Interviewer: The target is a Knr4/Smi1-like domain-containing protein from an unclassified Microbacterium.

Target sequence: MDDLIVAIQSLARSGEAKVGSGVSEQEIGEAEALLGSFPPDFRVYLRTFGWMSIGSEEFFGLGPDVQHPSMLITNATLHERADGGLPSDMITFLNNGAGDLACFRGRPDTDDGGTVYWFLHETRELEATGQTFTEFVREIIDWVLDESNS

Starting minibinder sequence: SKLDEIMSEQLKVAARIKGNENIIELLGLQVSAWSDYEENPSEERFEGIKEAAAKLADAVKELAEETGDEELFKFEELLAELAESSEEEAQ

The predicted pose of the binder on its target:
């Protein structure tokens, strides 16, 4: 996770990412009261940045400086559970622009705790990525860096 | 705005409504109604916001009365004000 934070900060300095100011444990706990428990690496992201965008990928998050209320993870997750068919035990942190949702279970103490899934809007099925949030974000960073070198 | 106030108060009451599946579902419907309005503003979609706010207010009021919790009464009051507001007032 520390290497990921350094990479994101470097992208923010170059203008290839945007980040928030991070949020308190209390604010994270308030969101968890509504949504379920966040994985440990996701909590570090919220503490460190609160919200972010990397290239064209916009992550849901927390903080008074989020760019739009629809990017609050509480709003996004509650909306998709109510109207999008997202299972009530899933928390979404990113929409891919086509309506598919990157998400994880709100119970990170299970065998698949911290695993990222795609919730596919057309079929309303979950597809496991086999990645943690950290690995998911690393892949986005690698793609952004590779495209910059092309 | 009245929506900004509701979003702030929602987080303050989160611990008080934790595990209340009905209220959490109604919160989601309120967010959905707001999202529909923001995408394509109309009088009809604003009425949808007011209807969702009224239903959520009723459920929050019931919990506030059962618990005596002042923050829940405050949240109910904000929702009730939104449910009675004009589109202009809610901005």
């Amino acid at each position: 996770m520390d290497d990921l934070i350094v990479a994101i900060q470097s992208l923010a300095r170059s203008g290839e990412a945007k980040v928030g100011s991070g949020v308190s444990e209390q604010e994270i706990g308030e969101a968890e009261a509504l949504l379920g428990s966040f994985p440990p690496d996701f909590r570090v992201y919220l503490r460190t940045f609160g919200w972010m965008s990397i290239g064209s990928e916009e992550f849901f998050g927390l903080g008074p400086d989020v760019q739009h209320p629809s990017m609050l993870i509480t709003n996004a997750t509650l909306h998709e559970r109510a109207d999008g068919g997202l299972p009530s035990d899933m928390i979404t942190f990113l929409n891919n622009g086509a309506g598919d949702l990157a998400c994880f279970r709100g119970r990170p103490d299970t065998d698949d705790g911290g695993t990222v899934y795609w919730f596919l809007h057309e079929t309303r099925e979950l597809e496991a990525t086999g990645q943690t949030f950290t690995e998911f974000v690393r892949e986005i960073i690698d793609w952004v860096l590779d495209e910059s070198n092309s | 705005s009245k929506l900004d106030e509701i979003m702030s108060e929602q987080l303050k009451v989160a611990a008080r409504i934790k595990g209340n599946e009905n209220i959490i579902e109604l919160l989601g419907l309120q967010v959905s109604a707001w999202s529909d309005y923001e995408e394509n503003p109309s009088e009809e979609r604003f009425e949808g916001i007011k209807e969702a706010a009224a239903k959520l207010a009723d459920a929050v009021k019931e919990l506030a009365e059962e618990t005596g919790d002042e923050e829940l009464f405050k949240f109910e009051e904000l929702l009730a004000e939104l449910a009675e507001s004009s589109e202009e007032e809610a901005q």

Every structure here, and every verdict on whether binding rises, falls or holds, is computed rather than measured.

What do M7F and V31D in the binder do to complex formation?

Designer: It is predicted to be strongly disfavoured. In the template, our best design so far, M7 grazes target N75 and V31 rests against it. The mutant has no reliable placement. Burying aspartate's charge could be costly, but the two replacements can't be separated here.

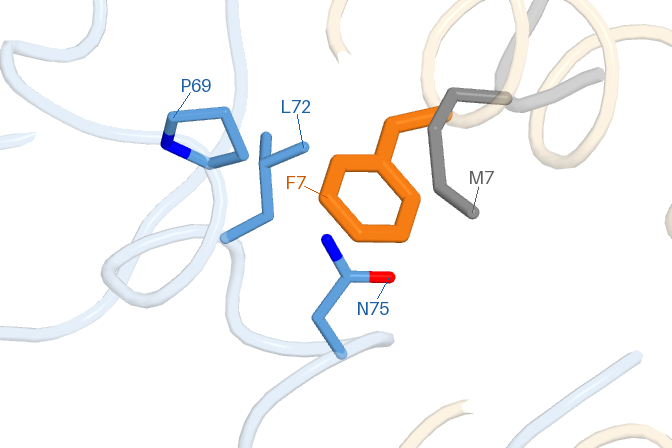
M7F near target P69, L72 and N75, with the old side chain gray, the new one orange and target residues blue. In every panel, a dashed line is a polar contact in that particular model; the text counts only contacts that most of the models share.

Interviewer: Any binding penalty from A14L with I17V?

Designer: Yes, a large predicted one. On the binder's first helix, A14 fits against target E30 and L34, and I17 also meets L34. The mutant's position is uncertain. Leucine may crowd a tight spot, while the shorter valine may lose touch with L34.

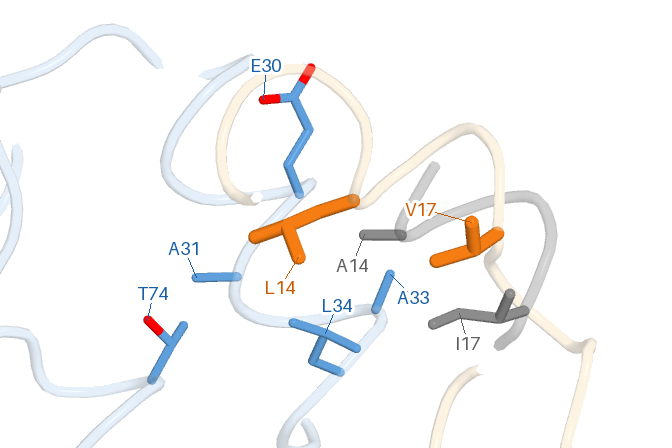
A14L and I17V beside target E30, A31, A33, L34 and T74.

Interviewer: Is binding worse or better with L11H and G28Y?

Designer: Worse, by prediction. Both positions start with only glancing contacts. H11 now hydrogen-bonds to target E27 and leans on T74, while Y28, on the second helix, lies against target L78, R81 and A82. Other contacts form too, but binder A14 loses target E30, I17 loses L34, and S32 loses its hydrogen bond to H79. The added bulk may shift the binder, so we keep the template.

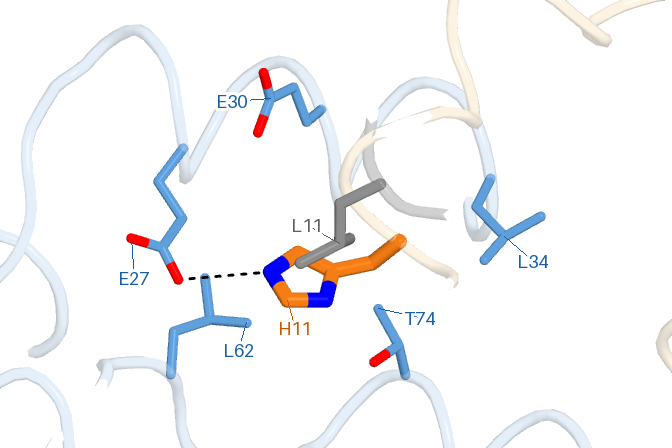
L11H among target E27, E30, L34, L62 and T74.

Interviewer: Do V31A and S32N leave binding intact?

Designer: No, they are expected to impair it badly. In the template, V31 covers target N75 and S32 hydrogen-bonds to target H79. No trustworthy arrangement emerges for the mutant. Alanine offers less surface, and asparagine reaches differently from serine, so both neighbouring contacts may suffer.

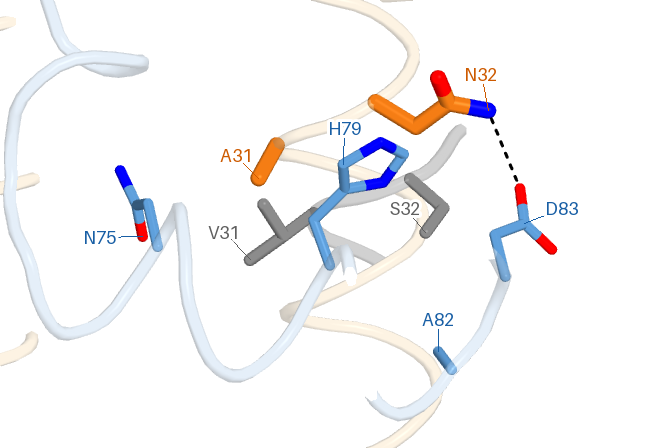
S32N and V31A facing target N75, H79, A82 and D83.

Interviewer: How does the complex fare with K18F and V31A?

Designer: Its formation is predicted to be heavily disfavoured. K18, in a binder loop, normally lies against target A33, and V31 against N75; the new contacts can't be established. Both mutants containing V31A fare poorly, which casts suspicion on shrinking that valine without isolating it.

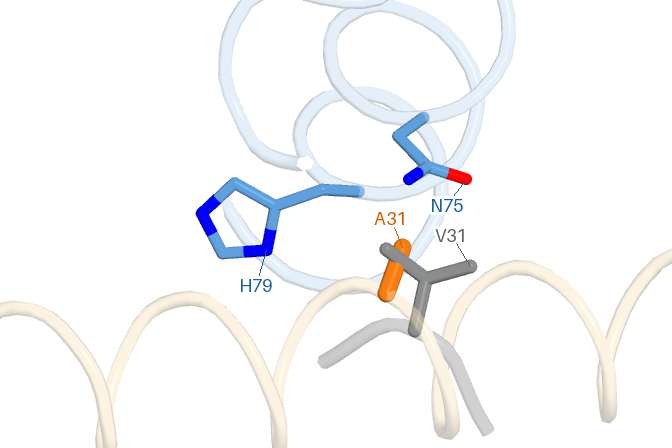
V31A next to target N75 and H79.

Interviewer: Is there a cost to A14R with E38V?

Designer: Yes, a steep one in the model, with no dependable docking. Binder E38 only skims target H68, whereas A14 nestles against E30 and L34. Arginine might seem a good partner for that glutamate, but I suspect there is too little room.

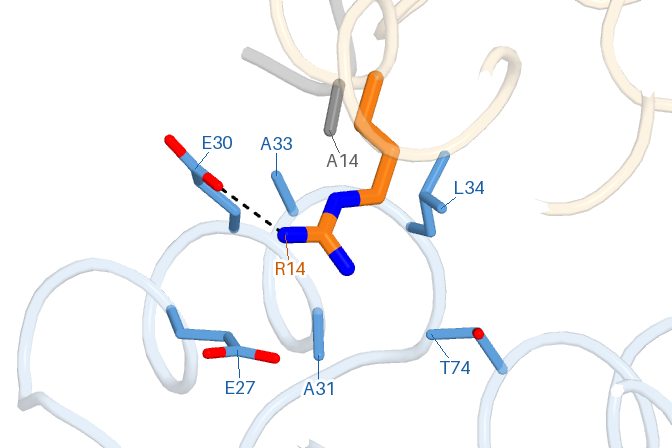
A14R amid target E27, E30, A31, A33, L34 and T74.

Interviewer: Better or worse with Q10Y and G28I?

Designer: Predicted binding is much worse. Binder Q10 lightly touches target L34, N75 and L78, and G28 sits near L78, H79 and A82. The mutant can't be placed convincingly. Light contact need not mean spare room, and both replacements add bulk.

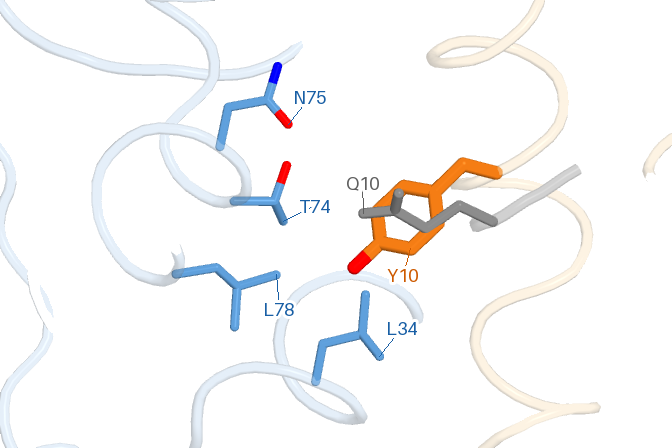
Q10Y near target L34, T74, N75 and L78.

Interviewer: Does binding survive L11F with A14L?

Designer: No, it is computed to drop sharply. Binder L11 brushes target E30, L34 and T74, beside the closer fit of A14. The mutant's contacts are unresolved, but enlarging position 14 again accompanies a loss, so phenylalanine need not be at fault.

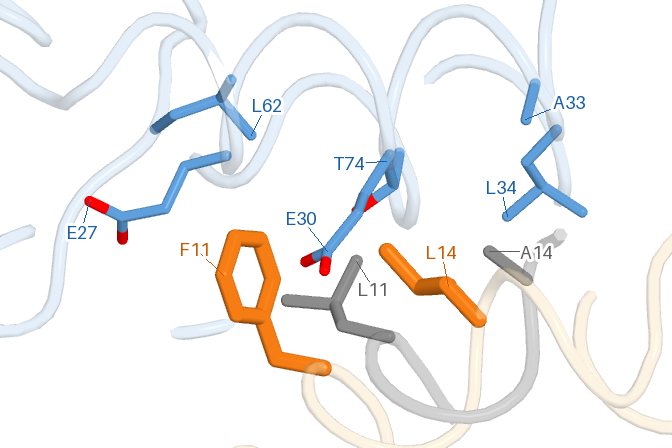
L11F and A14L with target E27, E30, A33, L34, L62 and T74.

Interviewer: What do you predict for A14V with L27P?

Designer: Complex formation is expected to be strongly disfavoured, with no settled orientation. Valine adds branching where A14 meets target E30 and L34. Binder L27 only grazes target L34 and L78, but proline lacks a backbone amide hydrogen and could distort the second helix. Either could be responsible.

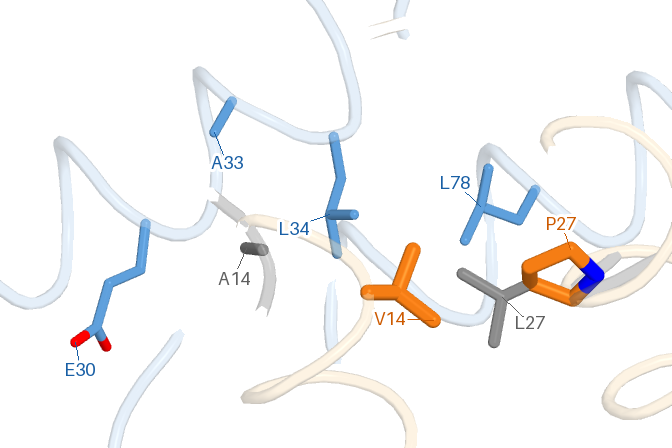
A14V and L27P, laid onto the earlier design's pose, near target E30, A33, L34 and L78.

Interviewer: Do L11N and K18V carry a penalty?

Designer: Yes, a heavy predicted penalty. Asparagine puts a polar group where leucine approaches target L34, and valine may not reach target A33 as lysine does. That is conjecture, since the mutant has no credible placement. The starting design remains the template.

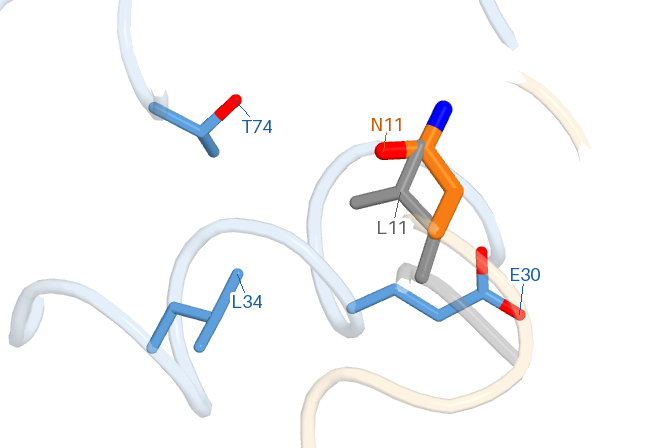
L11N beside target E30, L34 and T74.

Interviewer: Which way does binding go with A15K and S32T?

Designer: It is predicted to be far better. Binder A15 scarcely reaches target A33, whereas K15 lies along G29 and E30, bringing positive charge near an acidic side chain. T32 keeps serine's hydrogen bond to target H79 and adds packing against H79 and D83, plausibly through its extra methyl group. Either or both may help, and both enter the template.

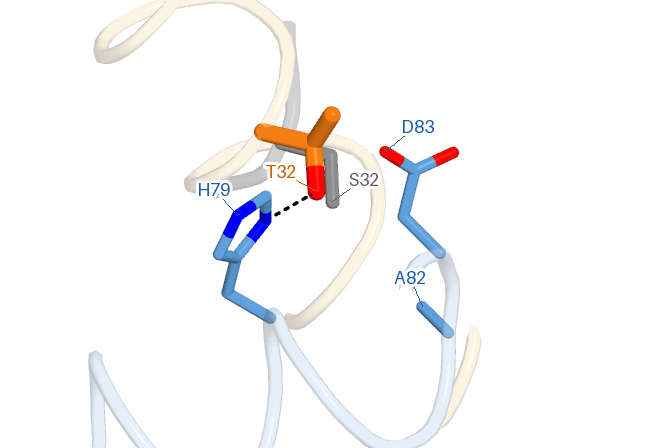
S32T facing target H79, A82 and D83.

Interviewer: Is binding preserved with V31L and T32S?

Designer: No, the model has it weakening. L31 keeps valine's contact with target N75 and adds L78. S32 still touches target D83, but moves its hydrogen bond there and loses H79. The extra leucine contact seems not to compensate.

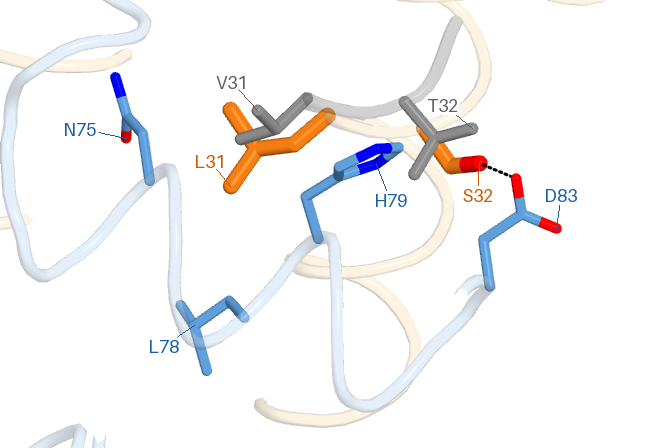
T32S and V31L near target N75, L78, H79 and D83.

Interviewer: And the effect of T32S with S85A on complex formation?

Designer: It is predicted to be disfavoured. Position 85, in a binder loop, has no lasting target contact either way. S32 retains the hydrogen bond to target H79 but gives up the packing on H79 and D83. This suggests threonine's methyl group matters, and T32 stays.

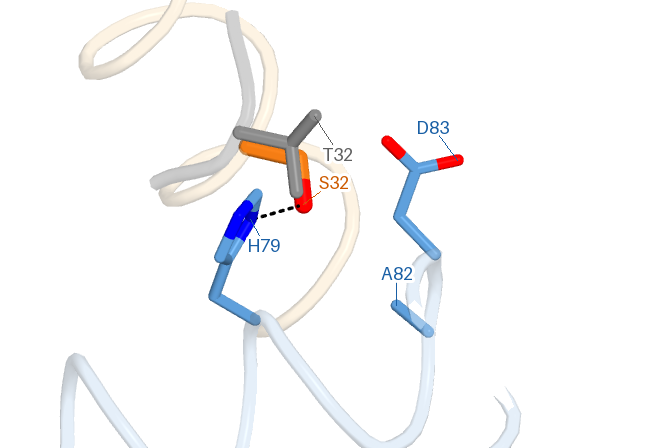
T32S beside target H79, A82 and D83.

Interviewer: Any penalty from K12R with S35M?

Designer: None; it's a predicted bonus. Binder K12 just brushes target E30, and R12 makes no persistent contact. S35 has none either, but M35 reaches target S70, N75 and H79. Its long, flexible side chain probably fills unused space, though it isn't tested alone. Both replacements join the template.

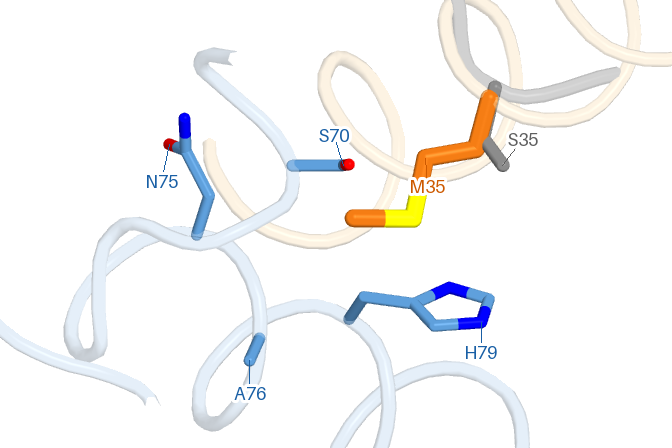
S35M with target S70, N75, A76 and H79.

Interviewer: Is binding worse or better with M7F and L11F?

Designer: Better, according to the prediction, and both are kept. F7 sits against target P69 and N75, which methionine only skims. Position 11 trades target E30 for L62 and T74, and binder V31 gains contact with H79. The broad rings seem to suit these surfaces. Each appears earlier in a poor mutant, which points toward their partners there, V31D and A14L, although the template has also changed.

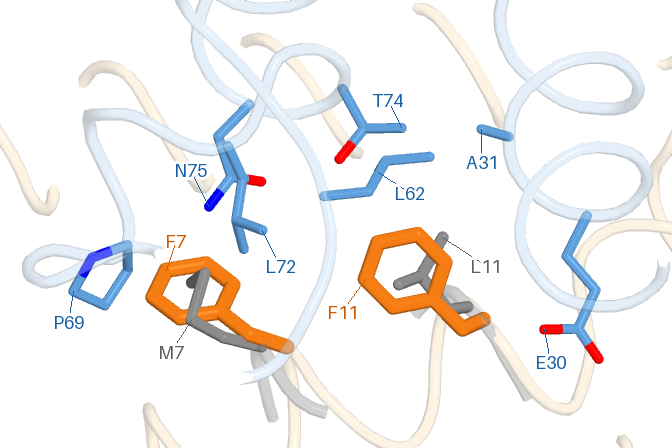
L11F and M7F among target E30, A31, L62, P69, L72, T74 and N75.

Interviewer: Which design comes out best overall?

Designer: That one, carrying M7F, L11F, K12R, A15K, S32T and S35M. It has a confidently modelled interface and is predicted to bind far better than the start.

Its sequence is: SKLDEIFSEQFRVAKRIKGNENIIELLGLQVTAWMDYEENPSEERFEGIKEAAAKLADAVKELAEETGDEELFKFEELLAELAESSEEEAQ

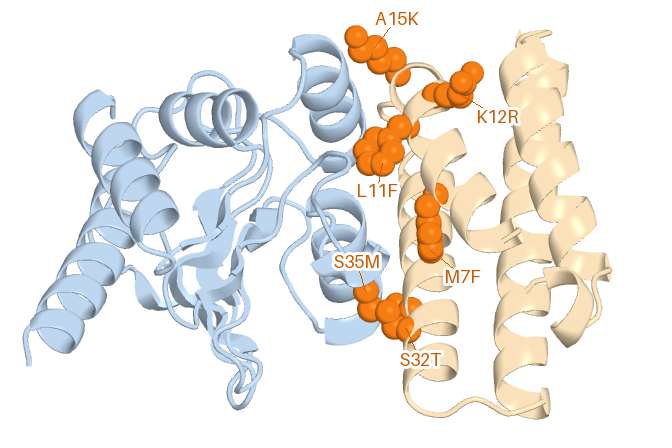
The whole final complex, with the target pale blue, the binder pale orange and side chains that differ from the start as orange spheres.

Interviewer: What does this target want from a binder?

Designer: The predictions favour two helices making largely nonpolar contacts, with a few hydrogen bonds. On the first, they favour phenylalanine at 7 against target P69 and N75, and at 11 against L62 and T74. Binder Q10 hydrogen-bonds to target N75, a small A14 fits against E30 and L34, I17 meets L34, and K18 in the adjoining loop covers A33. K15 arrives with a large predicted gain, but isn't a clear contact in the final model.

On the second helix, they favour threonine at 32, hydrogen-bonding to target H79 and packing on H79 and D83. Valine at 31 covers target N75 and H79, and methionine at 35 spans S70 and H79. Binder L27, L29 and W34 add hydrophobic contact with target L78, A82 and the P69–S70 pair, respectively.

They argue against enlarging binder positions 14 or 28, swapping out V31, returning 32 to serine, or putting polar residues at 11 or proline at 27. Since every mutant carries two replacements, these cautions are inferences from pairs.